# Fitting a Minibinder to a DUF1987 Protein

The target is a DUF1987 domain-containing protein from a Bacteroidota bacterium. Its site is a mostly helical surface that mixes nonpolar, polar and charged side chains.

Target sequence: MNETLFIESTEFTPEIIFNLSQRKLLFKGVSRPEDVIKFYQPAIQWLKDLEQKIRTQADMRYSIPSLHVEFRMSYFNSASSKMLLEILQILRQIREMGVEILIDWYYDANDEAMYEDGMDLSDAVDIPFTYHPIPS

The starting design is a helical minibinder of 69 residues: DDDEREELMREIARLMRELIELLIAAVRAARDPDLSPEERRQALAVVKFEVRMEAREIRFLMEELAEEQ

Here is the predicted structure of the unmutated complex.
């Protein structure tokens, strides 16, 4: 599997940076892709490959004791929310195999809806999030 | 423009149909005897999240439709 994934942001799609050696995953920006499944497929596949690698290689967990996941989304539409839910469900599966999953959810302090999005996602996937309001 | 208005109305209708399907899924999860209490709770939490996302998008589109008048 590739050690990194990098997707540059556009007006309609977020920046996505996965770095396995650093154990860091980042989602940042706006998400309203024209083809939401096509946009998220590389990220979803990368995480599925990681899950499979951990499942089949018993020593892999020693090299990945944790993953730090940052969500810095300013907006996402309903179609994107389904993809984020799928991503978090894969992270849930990885967590069940013994990898600590640390979710940091950043939101504009004035954006109560984005804060609520994080709380609802956390409840839906049963992973605690840490919430970081960003002052305007 | 009548074409832009019709596009907005079609998208709102599509989202409303999806919302109905989500509510049906909630009833099915609530009644499913094969789900553990935790599985049921998580299924309903997913529906709650998706309903909120779709309701928010519907409200945004309805506001845009009103401005196209």
């Amino acid at each position: 599997m590739n050690e990194t994934l990098f997707i540059e942001s556009t007006e309609f799609t977020p920046e996505i940076i996965f770095n396995l050696s650093q154990r860091k995953l980042l989602f940042k920006g706006v998400s309203r892709p024209e083809d939401v499944i096509k946009f998220y497929q590389p990220a979803i596949q990368w995480l599925k490959d990681l899950e499979q690698k951990i499942r089949t290689q018993a020593d892999m967990r020693y090299s990945i004791p944790s993953l730090h996941v940052e969500f810095r989304m300013s907006y996402f539409n309903s179609a994107s929310s389904k993809m984020l839910l799928e991503i978090l469900q894969i992270l849930r599966q990885i967590r069940e195999m013994g990898v600590e999953i640390l979710i940091d959810w950043y939101y504009d302090a004035n954006d109560e809806a984005m804060y609520e999005d994080g709380m609802d996602l956390s409840d839906a996937v049963d992973i605690p999030f840490t919430y970081h309001p960003i002052p305007s | 423009d009548d074409d832009e208005r019709e596009e907005l109305m079609r998208e709102i209708a599509r989202l409303m149909r999806e919302l109905i399907e989500l509510l049906i899924a909630a009833v099915r999860a609530a009644r499913d005897p094969d789900l553990s209490p935790e599985e049921r709770r998580q299924a309903l939490a997913v529906v709650k999240f998706e309903v909120r996302m779709e309701a928010r998008e519907i409200r945004f589109l309805m506001e845009e439709l009103a401005e196209e008048q």

Every structure here, and every gain, loss or lack of effect, is computed rather than measured. Each candidate is made from and compared with the working design, the best so far. Residues belong to the binder unless identified as the target's, and changes lie in the binder's second helix unless stated otherwise.

## The middle of the site and target Ser78

What follows from changing phenylalanine 49 to leucine?

Predicted binding is weaker. Phe49 rests against target Ser81, Asp117, Asp120 and Leu121. Leucine keeps the latter pair and reaches target Leu85, but leaves target Ser81 and Asp117, suggesting that a broad ring fills this space better.

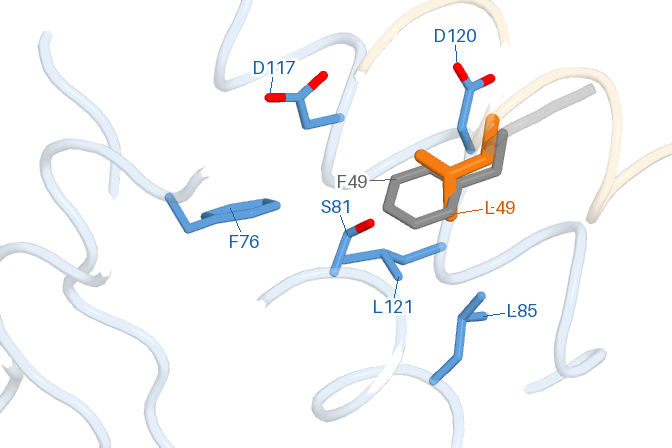
Phenylalanine 49 to leucine, with the old side chain in gray, the new in orange, and target residues including Ser81, Asp117 and Leu121 in blue. Throughout, dashed lines are the polar contacts of just the one model drawn; the text goes by what most predictions agree on, which may be fewer bonds.

How does a candidate with valine 46 to alanine and arginine 59 to alanine fare?

It is a poorer predicted binder. Val46 sits against target Leu85 and Ala124, which alanine only grazes, while position 59 has no lasting contact in either form. Lost nonpolar packing is the likelier cause, despite a new hydrogen bond from Gln42 to target Arg92, but the changes are not tested separately.

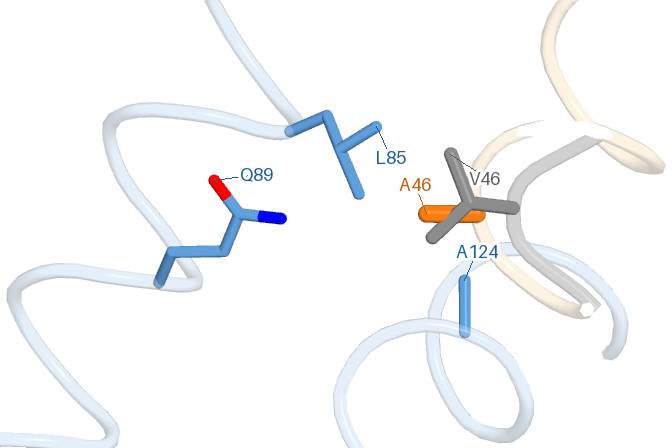
Valine 46 to alanine, near target Leu85, Gln89 and Ala124.

What about glutamate 57 to phenylalanine?

This candidate is expected to be a much weaker binder. Glu57 hydrogen-bonds to the backbone and side chain of target Ser78, whereas the ring can only lean on that serine. Phe49 and Met53 also lose some packing. Bulk appears to be a poor substitute for these hydrogen bonds.

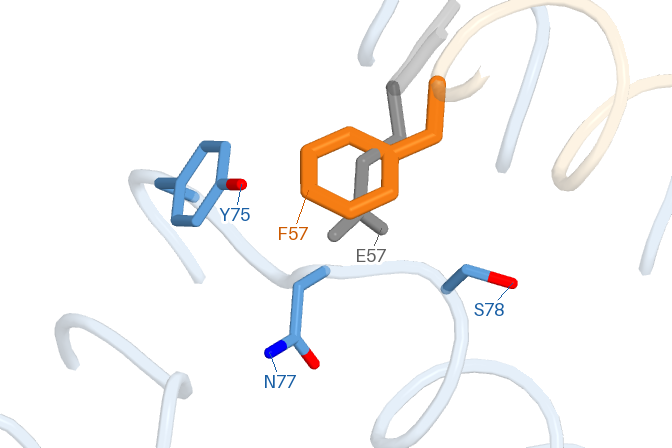
Glutamate 57 to phenylalanine, beside target Tyr75, Asn77 and Ser78.

What comes of pairing arginine 56 to alanine with glutamate 57 to arginine?

Predicted binding is far weaker. The changes remove the side chains that form a salt bridge with target Asp117 and hydrogen bonds with target Ser78. The candidate cannot be placed reliably on the target, so its new contacts are unknown, as is each change's share of the loss.

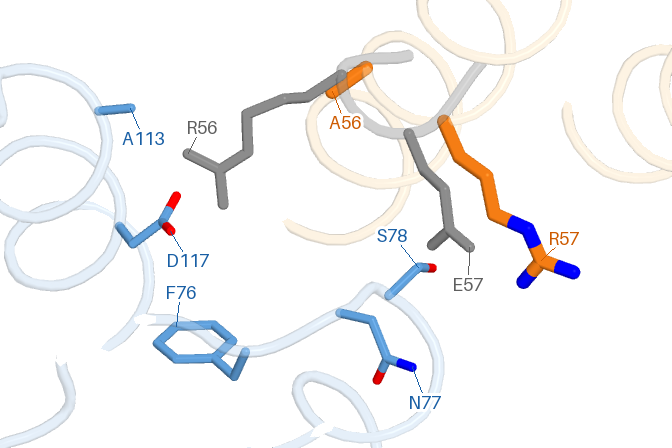
Arginine 56 to alanine and glutamate 57 to arginine, with target Ser78 and Asp117.

How does valine 46 to leucine compare?

The result is a poorer predicted binder. Leucine meets target Leu85 and Ala124 just as valine does, but Glu57 loses its hydrogen bond to the side chain of target Ser78. The longer residue may nudge the helix out of position.

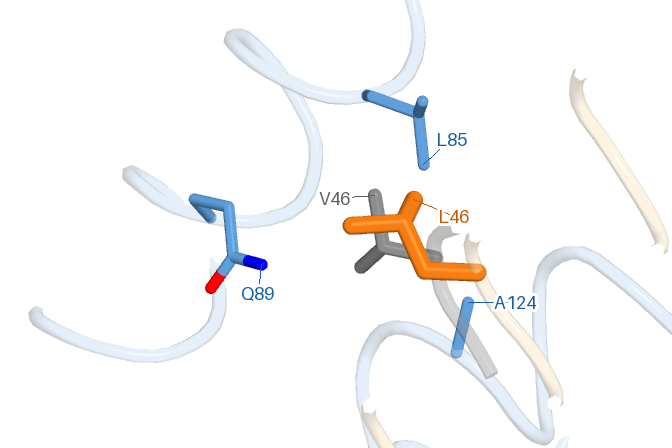
Valine 46 to leucine, near target Leu85, Gln89 and Ala124.

## Target Lys82, Leu85 and the acidic stretch

What is the effect of glutamine 42 to leucine together with glutamate 50 to leucine?

Predicted binding is stronger, and this candidate replaces the start as the working design. Both original residues only brush the target. Leu42 now lies against target Asp126 and Leu50 against target Lys82 and Leu85, while Arg41 gains a salt bridge to target Asp126. The added packing plausibly outweighs contacts lost by Phe49 and Met53, though neither leucine can be credited alone.

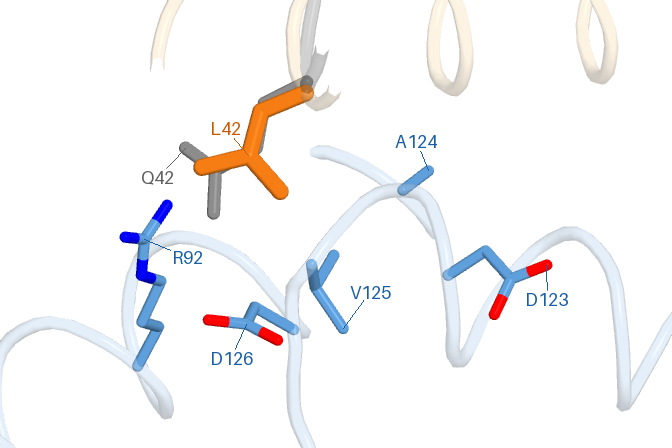
Glutamine 42 to leucine, among target Arg92, Ala124, Val125 and Asp126.

What does arginine 52 to lysine do?

It gives a better predicted binder and is carried forward. Lysine keeps the salt bridges to target Asp117 and Asp120, but gives up arginine's packing and its hydrogen bond to the backbone of target Glu116. Leu42 shifts from target Asp126 to Ala124. Positive charge suits this acidic patch, but the contacts do not explain lysine's advantage.

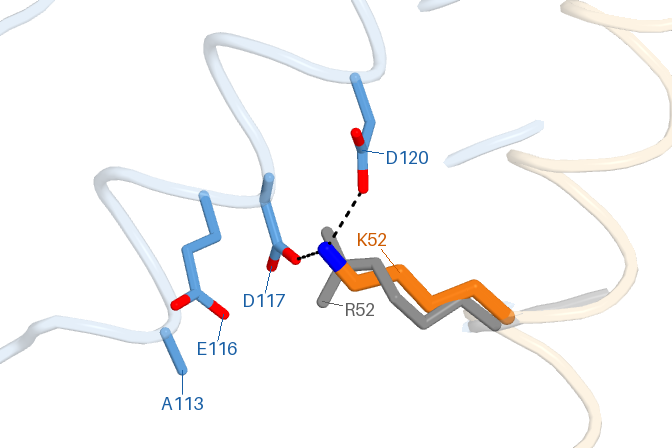
Arginine 52 to lysine, facing target Glu116, Asp117 and Asp120.

How do alanine 45 to glycine and phenylalanine 49 to tyrosine fare together?

The candidate is a far poorer predicted binder. Tyrosine keeps the ring's partners and position 45 still makes only glancing contact, but Lys52 loses its salt bridge to target Asp117 and Leu42 leaves target Ala124. Glycine may loosen the helix, or tyrosine's hydroxyl may be costly to bury; the pairing cannot distinguish these.

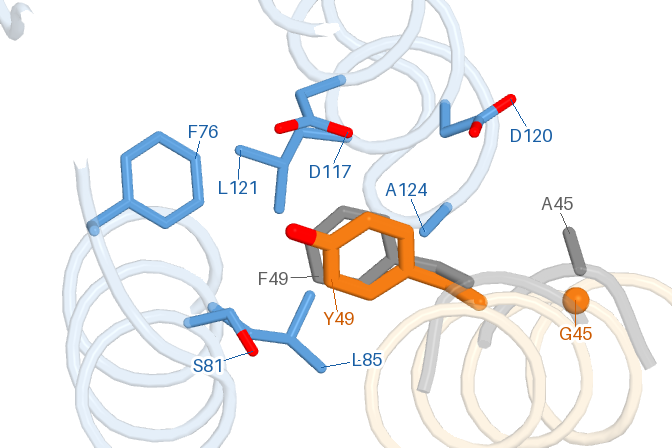
Alanine 45 to glycine and phenylalanine 49 to tyrosine, with target Ser81, Asp120, Leu121 and Ala124.

What happens with valine 46 to phenylalanine?

A weaker binder is expected. Valine touches target Ala124 in the working design, whereas the ring meets target Leu85 and Gln89. Arg41 and Met53 gain contacts, so there is no clear explanation, although this result and the leucine one suggest limited room at position 46.

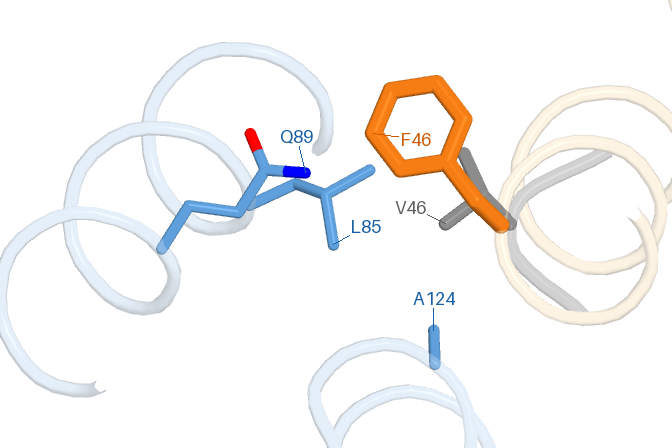
Valine 46 to phenylalanine, near target Leu85, Gln89 and Ala124.

## The rim and the binder's first helix

Where do glutamate 38 to asparagine and arginine 41 to glutamine lead?

Predicted binding is about the same, so neither is kept. Glu38 sits near the like-charged target Asp126, which Arg41 only skims, and neither replacement holds a contact. Either this edge matters little, or removing a repulsion offsets removing a weak attraction.

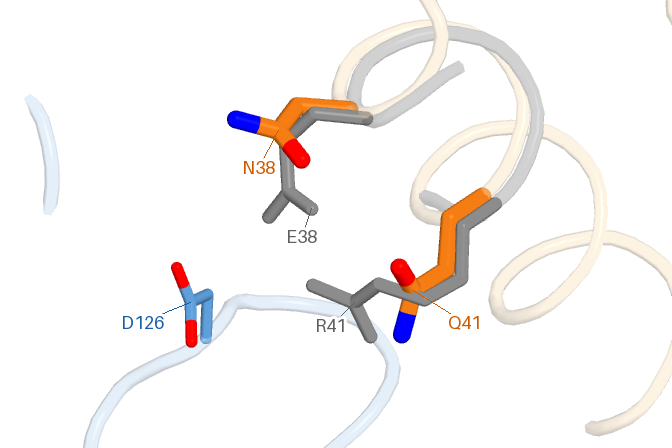
Glutamate 38 to asparagine and arginine 41 to glutamine, near target Asp126.

And alanine 25 to leucine, in the first helix?

The candidate is expected to bind about as well, and Ala25 stays. Neither side chain engages the target consistently, which probably explains why the extra bulk makes little difference.

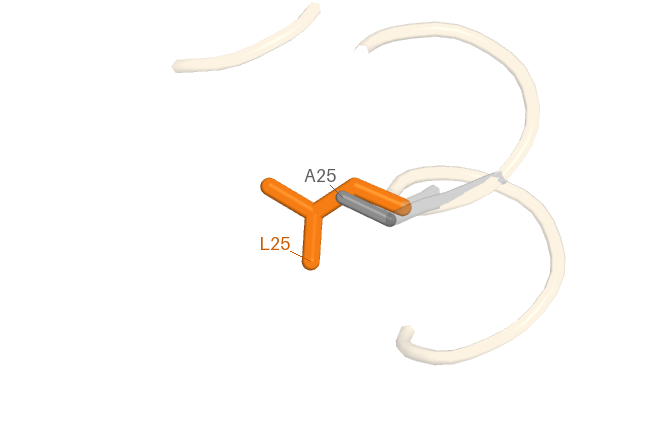
Alanine 25 to leucine, with no target residue near enough to draw.

## Along the second helix, from target Ala124 to Ser78

What results from alanine 45 to leucine combined with valine 46 to alanine?

This is a better predicted binder and becomes the working design. Leu45 settles against target Asp123 and Ala124, which alanine hardly reaches, and position 46 trades target Ala124 for Leu85. Leu42 moves onto target Arg92 and Asp126, and Phe49 regains target Asp117. Since Ala46 also appears in an earlier, poorer candidate, its value may depend on its neighbors, with Leu45 perhaps taking over the packing on target Ala124.

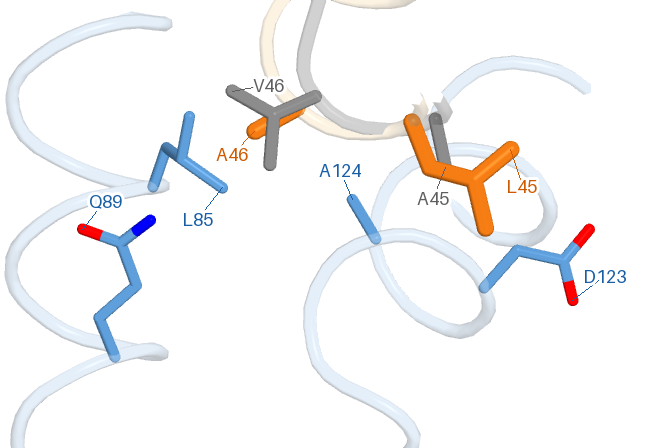
Alanine 45 to leucine and valine 46 to alanine, with target Leu85, Asp123 and Ala124.

What about glutamate 54 to lysine alongside glutamate 57 to aspartate?

Predicted binding is essentially unchanged, and the working design stands. Aspartate preserves the hydrogen bonds to target Ser78, suggesting that either carboxylate can serve. Lys54 hydrogen-bonds to that serine too, where Glu54 makes scant contact, but Glu18 loses its salt bridge to target Lys82. Gains and losses may cancel.

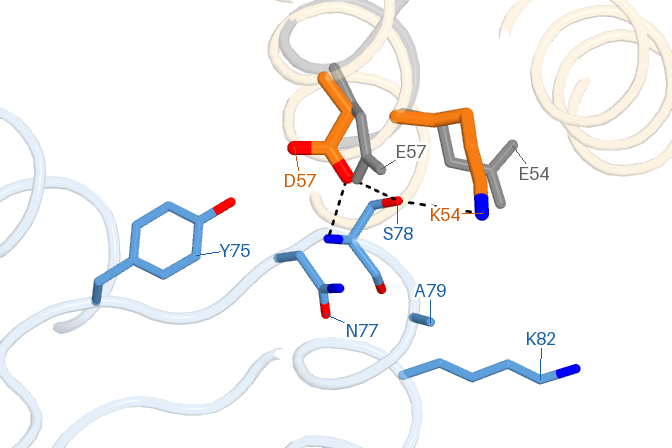
Glutamate 54 to lysine and glutamate 57 to aspartate, beside target Asn77, Ser78 and Lys82.

How does a candidate with phenylalanine 49 to isoleucine and leucine 50 to aspartate do?

It is expected to be a far weaker binder, and no trustworthy bound arrangement emerges. In the working design, Phe49 spans target Ser81, Asp117, Asp120 and Leu121, and Leu50 covers target Lys82 and Leu85. Losing the ring could hurt, as could putting a charged, poor helix former beside a target leucine.

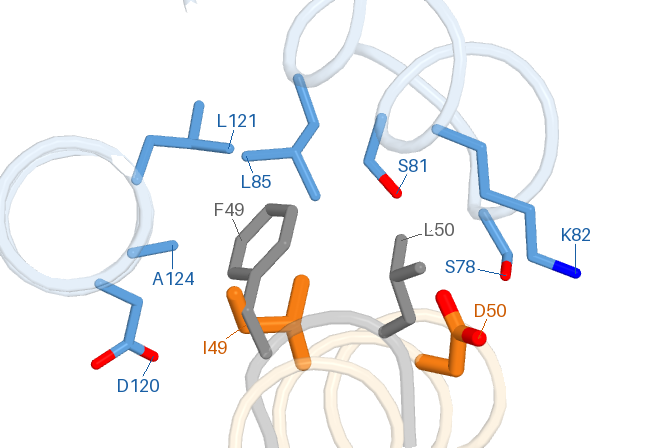
Phenylalanine 49 to isoleucine and leucine 50 to aspartate, with target Ser81, Lys82, Leu85 and Leu121.

What follows from leucine 45 to phenylalanine?

The candidate is a comparable predicted binder, so leucine remains. Both side chains lie against target Asp123 and Ala124, and an added contact between Leu42 and target Val125 brings no evident benefit. Leucine seems already large enough for this patch.

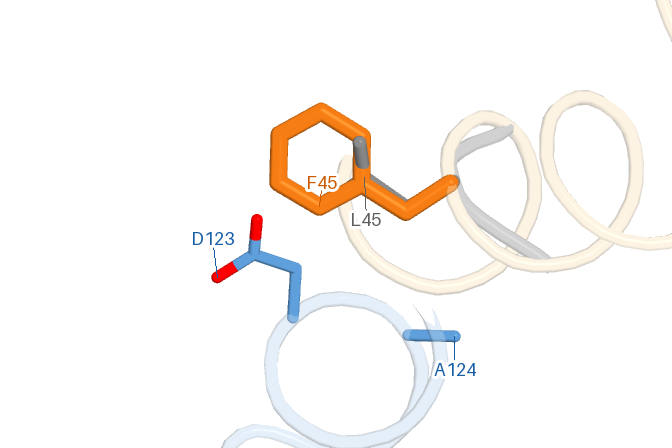
Leucine 45 to phenylalanine, beside target Asp123 and Ala124.

## From the first helix to the center of the site

What do glutamate 6 to arginine and isoleucine 24 to alanine do in the first helix?

Predicted binding holds about level, and the changes are not adopted. Neither position maintains a target contact before or after, so the reversed charge and the smaller side chain probably have little bearing on the interface.

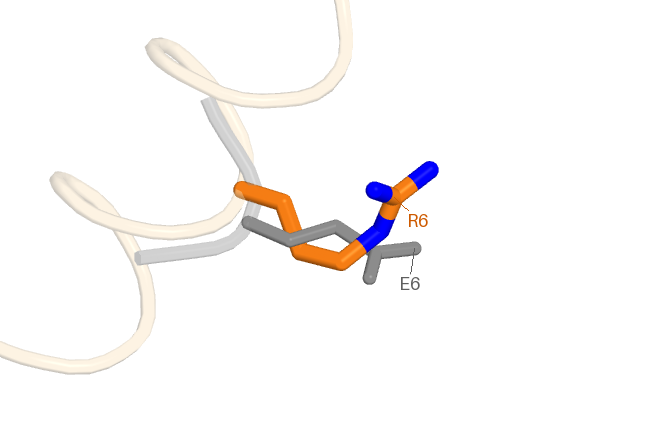
Glutamate 6 to arginine, with no target residue close enough to show.

How does leucine 45 to histidine fare with glutamate 54 to lysine?

A similar binder is expected, leaving the working design as it is. Histidine covers target Asp123 and Ala124 as leucine does, hinting that reach matters more here than strictly nonpolar character. Lys54 again hydrogen-bonds to target Ser78 while Glu18 loses its salt bridge to target Lys82, and Arg41 gains one to target Asp126.

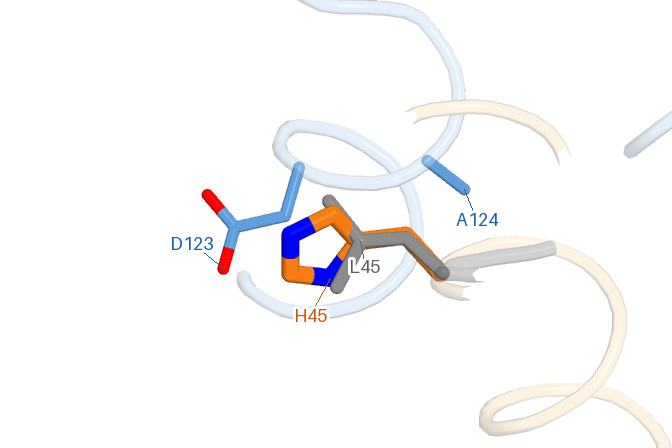
Leucine 45 to histidine, beside target Asp123 and Ala124.

What is the effect of phenylalanine 49 to histidine?

Predicted binding is weaker. Histidine keeps much of the ring's packing and adds hydrogen bonds to target Ser81 and Asp120, but Lys52 exchanges its salt bridge with target Asp117 for one with target Glu116, and Leu42 leaves target Arg92. The new bonds may not repay the cost of taking a polar ring out of water.

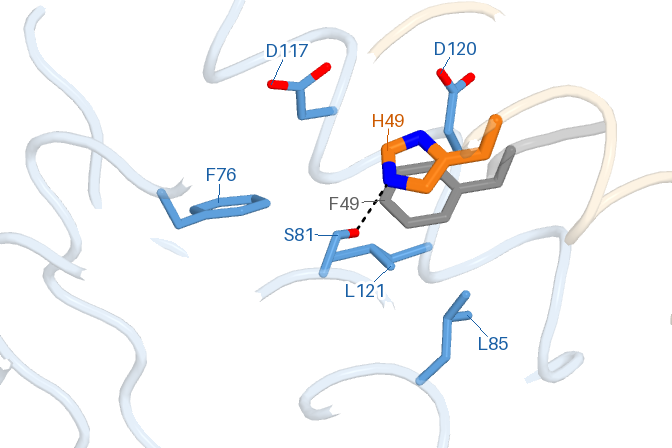
Phenylalanine 49 to histidine, among target Ser81, Asp117, Asp120 and Leu121.

## The whole interface

The best design carries glutamine 42 to leucine, alanine 45 to leucine, valine 46 to alanine, glutamate 50 to leucine and arginine 52 to lysine. It is a far better predicted binder than the start, and its interface is modelled with confidence.

Final sequence: DDDEREELMREIARLMRELIELLIAAVRAARDPDLSPEERRLALLAVKFLVKMEAREIRFLMEELAEEQ

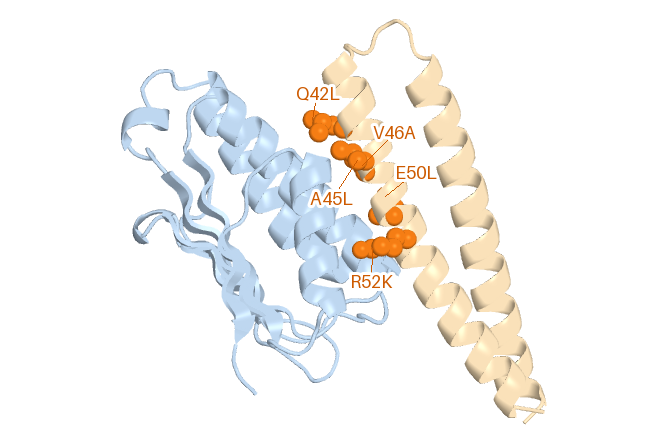
The final complex, with the target in pale blue, the binder in pale orange and side chains that differ from the start as orange spheres.

The predictions favor a second helix with a nonpolar center and polar anchors. Position 49 prefers phenylalanine, set against target Ser81, Asp117, Asp120 and Leu121. Around it, Leu50 covers target Lys82 and Leu85, and Leu42 meets target Arg92 and Asp126. Position 45 suits a side chain large enough to reach target Asp123 and Ala124, such as leucine or phenylalanine, paired with a small alanine at 46.

For the anchors, the predictions favor lysine at 52, facing target Asp117 and Asp120, and a carboxylate at 57 to accept hydrogen bonds from target Ser78. Met53 packs near that serine, while Arg56 and Glu18 form salt bridges with target Asp117 and Lys82 respectively, though none of these binder residues is tested alone.

The predictions argue against replacing Phe49, enlarging position 46 or giving up the carboxylate at 57. Glycine at 45 and aspartate at 50 are also suspect, though each appears only alongside a change at 49.